Side-chain requirements of a minibinder against a DUF4145 domain-containing protein

The target is a DUF4145 domain-containing protein from Eubacteriales, and the sequence used may represent a single domain of it.

Target sequence: MVIRNKLSWNSIEEVNRDFGSCLYDLQNFKILYDKEEMPELWARYIKEGFKSYMVSFLELTKAMLYYKSIDLNIKSKNFYDHLLACEYHNLLPKNSSIVIETLRKLRNDDSHGYDIPQFEDMYELFTENEEVFVSIRNSCKK

The binding site is mostly helical and combines nonpolar side chains with charged and polar groups. The binder is a helical miniprotein of 80 residues.

Starting binder sequence: NMISKKKVRALLKFLRELLEILKENGGSEEQKEAVRELIEQAKKSGPKLVFYKALKIAYAIAIDNGLEEEIEELAKELDQ

A model of the two together, with the target as the first chain:
Amino acid sequence: MVIRNKLSWNSIEEVNRDFGSCLYDLQNFKILYDKEEMPELWARYIKEGFKSYMVSFLELTKAMLYYKSIDLNIKSKNFYDHLLACEYHNLLPKNSSIVIETLRKLRNDDSHGYDIPQFEDMYELFTENEEVFVSIRNSCKK
Amino acid sequence: NMISKKKVRALLKFLRELLEILKENGGSEEQKEAVRELIEQAKKSGPKLVFYKALKIAYAIAIDNGLEEEIEELAKELDQ
């Protein structure tokens, strides 16, 4: 049996499909978390799921930029410099590079074990910038 | 990014039991079909994302049907 890595995409069409699903699931994780007083076990599952989908959103953004920039011959020093270049080329919405860089830093701030502060920071990032997340997702369609 | 076979089996048991509870407690046809689809997805030795998506959907369905106590009992087996 061949197990495919669902975070590995072979085309922009696959990225677009999964990007839409990822954003939809993030929005629903937030809705459920916001409206429910949950038992501790369920709250933990919802938080872990939300974090996992935020990481997937980051990977989908990277994949989208790979496919959309392949003919642009972009040269960049580091990841954030690459995001800014992609933004300049209209591959990302205006002012979105810092949001994705913040998400990358939050993903990389994974101390060993489960980190509840990481969820709180990712939740805050998403909540304060949901319109940016929607705009990034929509950039994939174009 | 994958979950263990033990967790897949526990998830399948959880979803199958939830489906039976929905049948007994008048869950909508749409909700029962959603659970059936999650069962099929989980059989594929699912990614971690599928595991959490299934739990999110199952919890929402259970709350919608007033099954808070039932779903809490089922969830204890998942956490093993």

All structures and binding outcomes described here are computed predictions, with no measured affinities behind them. Each mutant is compared with the parent sequence, meaning the best design so far, and its replacements are carried forward only where stated.

1. The replacement Y59->N alters a tyrosine in binder helix 3 that rests against target L32, M38 and W42. Bearing this substitution, the binder is predicted to bind far less strongly. The mutant cannot be placed reliably on the target, but a small polar amide is probably a poor substitute for a ring covering this nonpolar patch.

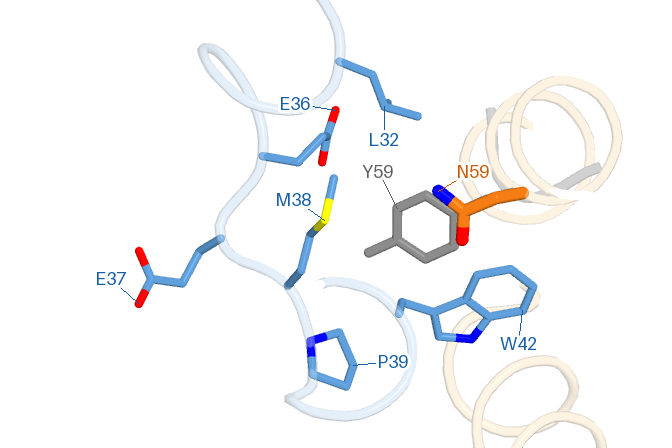
Y59->N overlaid on the parent pose near target L32, M38 and W42, with the old side chain gray, the new one orange and target residues blue. Only one of the repeated predictions is pictured each time, with dashes for its possible hydrogen bonds; the text counts only contacts that most of the models share.

2. L49->Q changes a leucine in binder helix 3 that lies against target S52 and Y53 and makes a backbone hydrogen bond to the latter. Predicted affinity after this replacement is greatly reduced. Glutamine keeps the Y53 contacts and forms hydrogen bonds to target S52 and S56. These bonds may not repay the cost of removing water from the amide and giving up leucine's nonpolar fit.

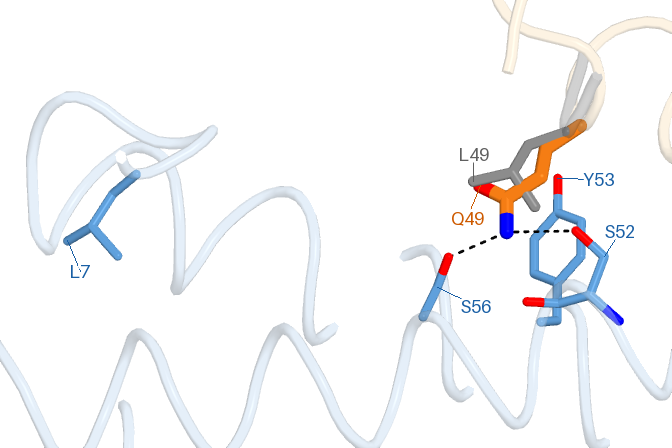
L49->Q beside target L7, S52, Y53 and S56.

3. Y59->T is combined with D79->L. The binder tyrosine covers target L32, M38 and W42, while the aspartate, in helix 4, touches target L41 and forms a salt bridge with target R44. Once both replacements are made, the binder is expected to bind much more loosely. No dependable pose emerges. Loss of the ring, the charge pair or both could be responsible.

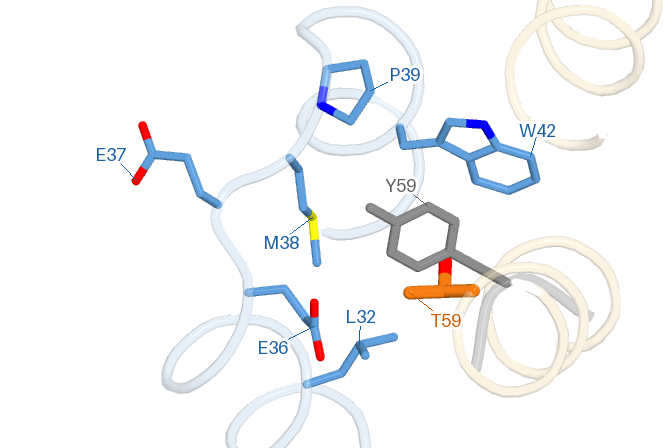
Y59->T overlaid on the parent pose near target L32, M38 and W42.

4. F14->V and E72->W replace a phenylalanine in binder helix 1 that contacts target W42 and a glutamate in helix 4 that contacts target P39. Together, the changes sharply decrease computed affinity. The new tryptophan still meets P39, but valine has no stable contact with the target. Elsewhere, binder F51 and L78 gain contacts with target Y45, and binder Y52 loses its hydrogen bond to target E48. This suggests a shifted interface, which cannot be assigned to either replacement alone.

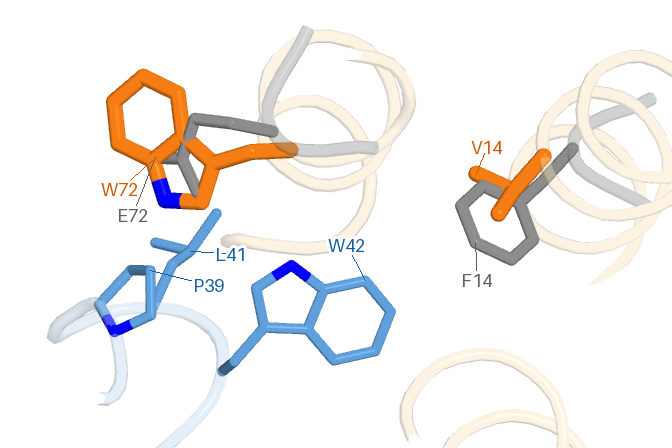
E72->W and F14->V with target P39, L41 and W42.

5. L78->Y enlarges a residue in binder helix 4 that only grazes target Y45. With this substitution, the binder is predicted to bind much less strongly. Its placement on the target is uncertain, so a lack of room for the larger ring is only a possible explanation.

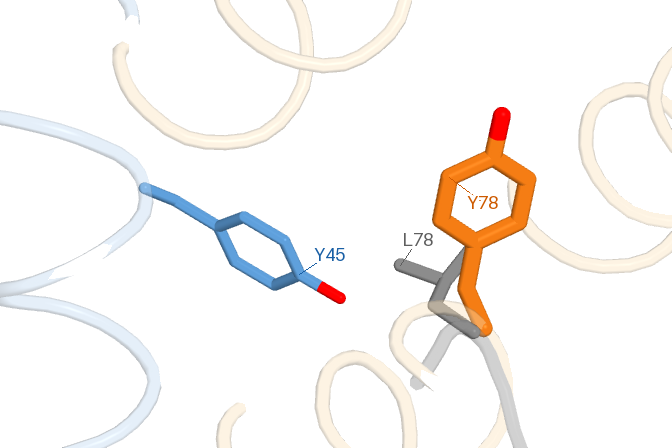
L78->Y overlaid on the parent pose beside target Y45.

6. L49->I exchanges the binder leucine lying against target S52 and Y53 for its isomer. Modelled affinity after the exchange falls steeply. Isoleucine retains the packing and backbone hydrogen bond with Y53 but loses the contact with S52. Since glutamine also fares poorly, the position seems to depend on leucine's shape as well as its nonpolar character.

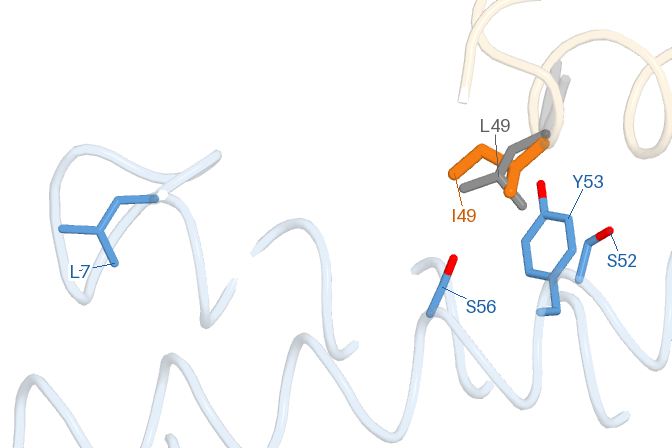
L49->I beside target L7, S52, Y53 and S56.

7. N1->V changes the binder's first residue, which has no lasting target contact, and L49->W changes the leucine against target S52 and Y53. With both in place, the binder is expected to hold the target far more loosely. No reliable pose is obtained. A bulky indole could disrupt a fit suited to leucine, although an effect of the terminal valine is not excluded.

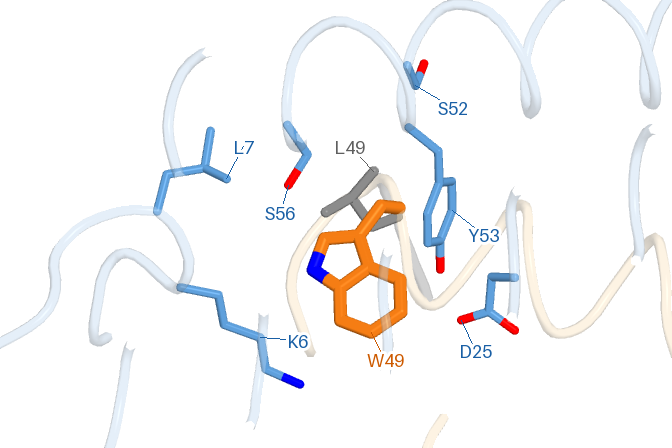
L49->W overlaid on the parent pose near target S52, Y53 and S56.

8. K53->R alters a lysine in binder helix 3 that lies against target D25 and forms a salt bridge with it, while E72->D shortens the glutamate touching target P39. Within the binder, these changes increase predicted affinity, and the mutant becomes the parent sequence. Arginine keeps the salt bridge, and aspartate trades the P39 contact for a hydrogen bond to target W42. The shorter acid may be well placed for the indole NH, but the two contributions are not separated.

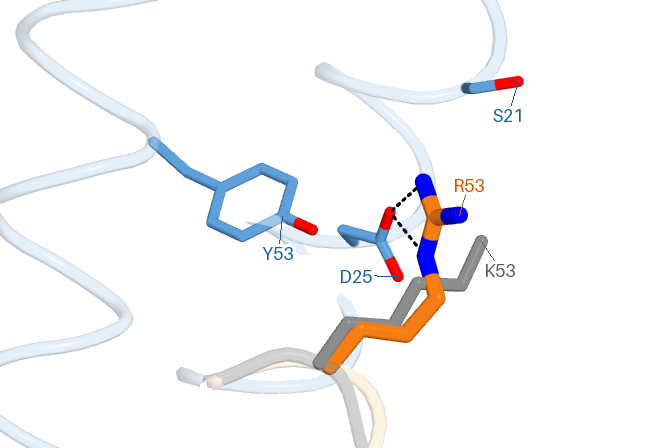
K53->R with target S21, D25 and Y53.

9. Y52->R replaces a tyrosine in binder helix 3 that lies over target E48 and G49 and hydrogen bonds to E48. Carrying this substitution, the binder is predicted to bind far less strongly. Although arginine could in principle pair with the glutamate, no trustworthy pose results. The flat ring probably suits the helix surface left open by glycine.

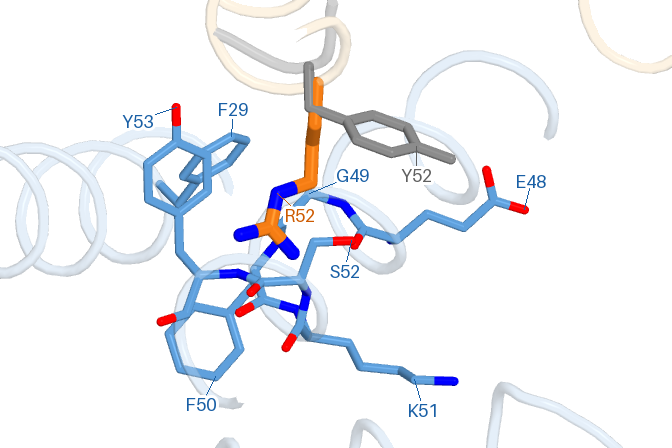
Y52->R overlaid on the parent pose near target F29, E48, G49 and Y53.

10. K56->R changes a lysine in binder helix 3 that forms a salt bridge with target D25 and touches target N28 and F29. Computed affinity after this replacement is improved, and the mutant becomes the parent sequence. Arginine preserves those interactions and reaches target I46, as lysine does in the starting design, while binder R53 gains a hydrogen bond to target S21. The longer side chain and broad guanidinium group plausibly fill this space better while keeping the charge.

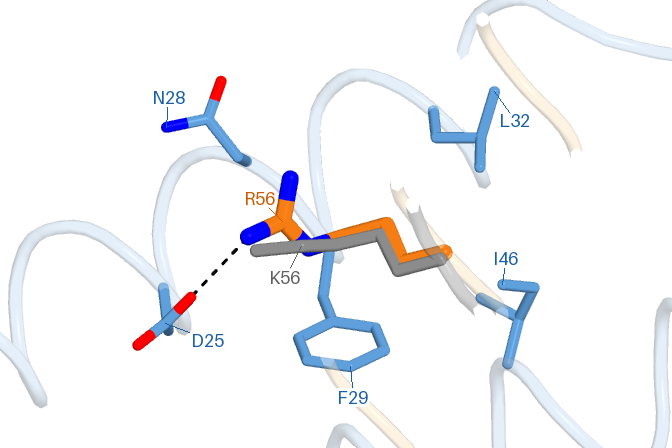
K56->R among target D25, N28, F29, L32 and I46.

11. R53->K reverts the binder arginine that bonds to target S21 and D25, and E77->K reverses a charge in helix 4 that has no stable target contact. Once both are introduced, the binder is predicted to bind about as before, so the parent sequence stays. Lysine still touches D25 without the salt bridge or the S21 hydrogen bond, and binder Y52 gains contact with target Y45. The lost bonds appear dispensable here, or else are compensated.

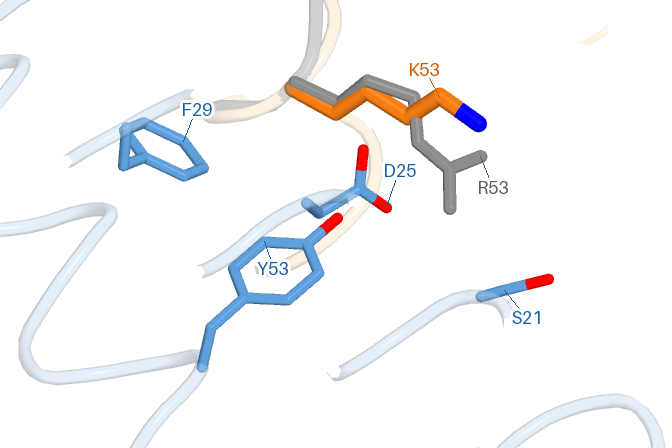
R53->K with target S21, D25, F29 and Y53.

12. Y52->L and R56->L replace the binder tyrosine on target E48 and G49 and the arginine engaging target D25, N28, F29 and I46. These changes greatly decrease modelled affinity. Binder L52 still covers E48 and G49, and L56 meets target N28, F29 and L32, but the hydrogen bond and salt bridge of the old side chains disappear. Binder L49 and R53 also lose their hydrogen bonds to target Y53 and S21, while binder K48 gains a salt bridge with target E48. Nonpolar contact apparently cannot stand in for the original interactions, though each replacement's share is unknown.

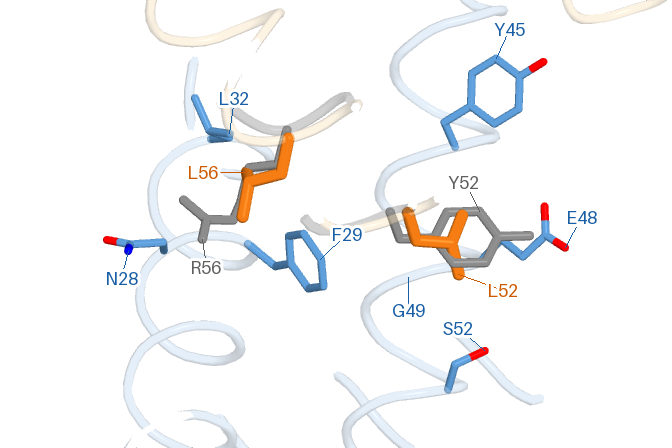
R56->L and Y52->L with target N28, F29, L32, E48 and G49.

13. Q41->M alters a residue in binder helix 2 with no persistent target contact. Bearing this substitution, the binder binds with essentially unchanged predicted strength, and the parent sequence is kept. Methionine likewise stays out of the interface. Binder R53 loses its hydrogen bond to target S21, again suggesting that this bond contributes little.

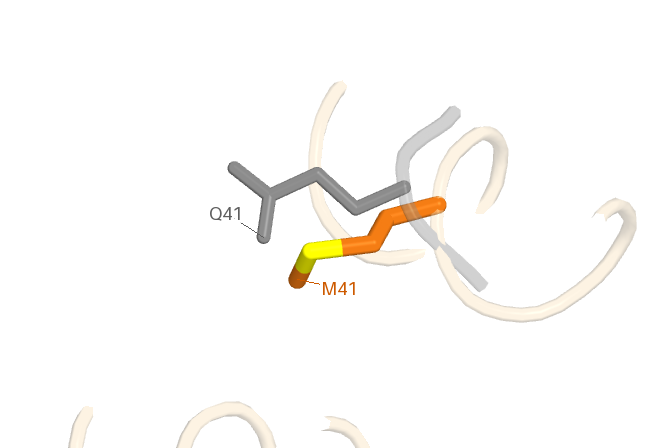
Q41->M, with no target residue near enough to be drawn.

14. I63->V trims a residue in binder helix 3 that brushes target E36. Expected affinity after the replacement is about the same, and the parent sequence stands. Valine touches E36 just as lightly, so the missing methyl group probably matters little.

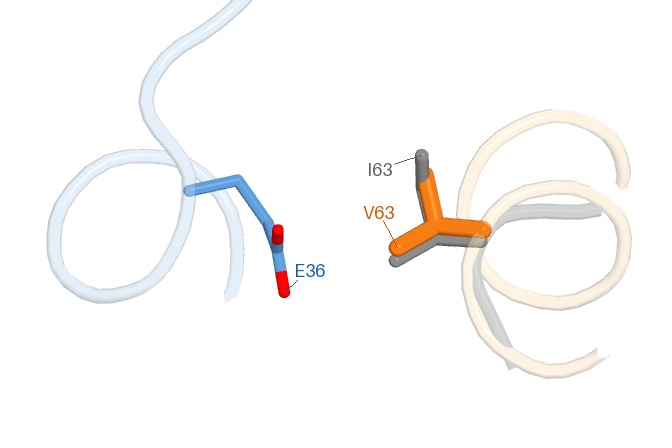
I63->V beside target E36.

15. L18->F changes a residue in binder helix 1 without stable target contact, and R53->K removes the arginine bonded to target S21 and D25. With both present, the binder is predicted to bind much as before, and neither is retained. Phenylalanine makes no lasting contact, and lysine only skims target D25, F29 and Y53, while binder Y52 and I63 settle against target Y45 and E36, respectively. Arginine at binder position 53 thus seems optional, perhaps because binder R56 already pairs with D25.

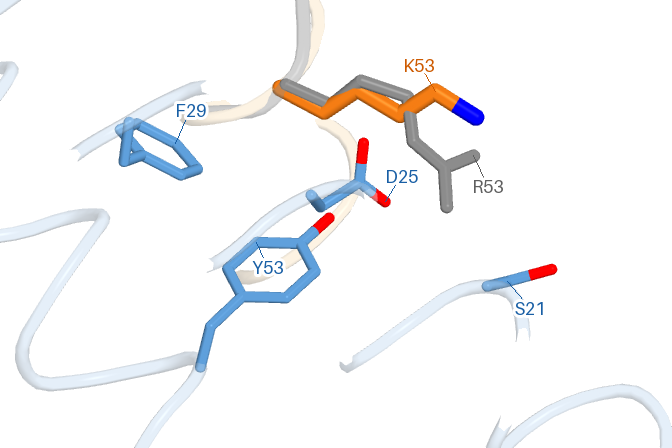
R53->K near target S21, D25, F29 and Y53.

16. Y52->V puts a short, branched side chain in place of the binder tyrosine that covers target E48 and G49 and hydrogen bonds to E48. Within the binder, this change sharply decreases predicted affinity. The mutant has no reliable pose. Like arginine and leucine, valine lacks the combination of ring and hydroxyl that this position appears to prefer.

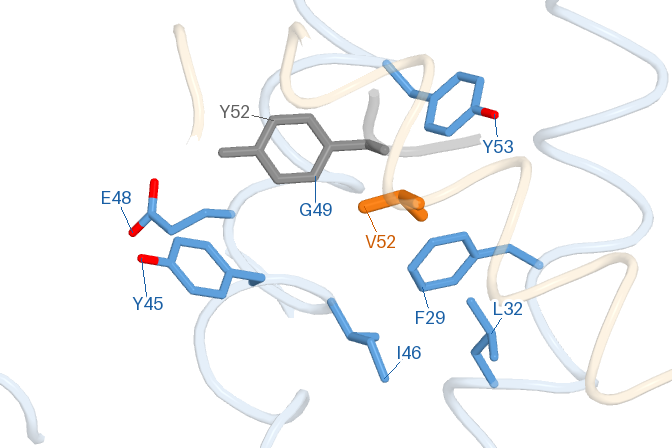
Y52->V overlaid on the parent pose near target Y45, E48, G49 and Y53.

The best design overall is mutant 10, which carries K53->R, K56->R and E72->D. It is predicted to bind far more strongly than the starting design, and its interface is modelled with confidence.

Final binder sequence: NMISKKKVRALLKFLRELLEILKENGGSEEQKEAVRELIEQAKKSGPKLVFYRALRIAYAIAIDNGLEEEIDELAKELDQ

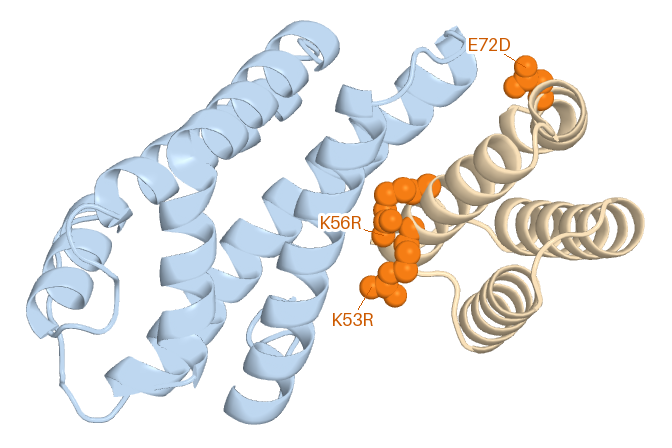
The final complex, with the target pale blue, the binder pale orange and the side chains that differ from the start as orange spheres.

The predictions favor a binder whose helix 3 carries most of the interface, with leucine at position 49 against target S52, Y53 and S56, tyrosine at 52 over target E48 and G49, and tyrosine at 59 on target L32, M38 and W42. Opposite target D25, arginine is preferred to lysine at binder position 56, the only gain traced to a single replacement. With that arginine present, position 53 appears to accept either basic residue.

In the favored model, binder F14, L55, Y59, I71 and A75 surround target W42 with nonpolar surface, binder D72 hydrogen bonds to it, and binder D79 pairs with target R44. Of these positions, only 59 is tested in isolation. The replacements tried at binder positions 18, 41, 63 and 77, at or beyond the edge of the interface, appear tolerated but bring no evident gain.

The predictions argue against removing either interface tyrosine, changing the shape or polarity of binder L49, or placing tyrosine at binder position 78. Shrinking binder F14 and putting nonpolar residues at 56, 72 or 79 are also suspect, although that evidence comes only from paired replacements. Overall, they favor preserving the close fit of the nonpolar and aromatic side chains while adjusting the reach of charged ones without altering their charge.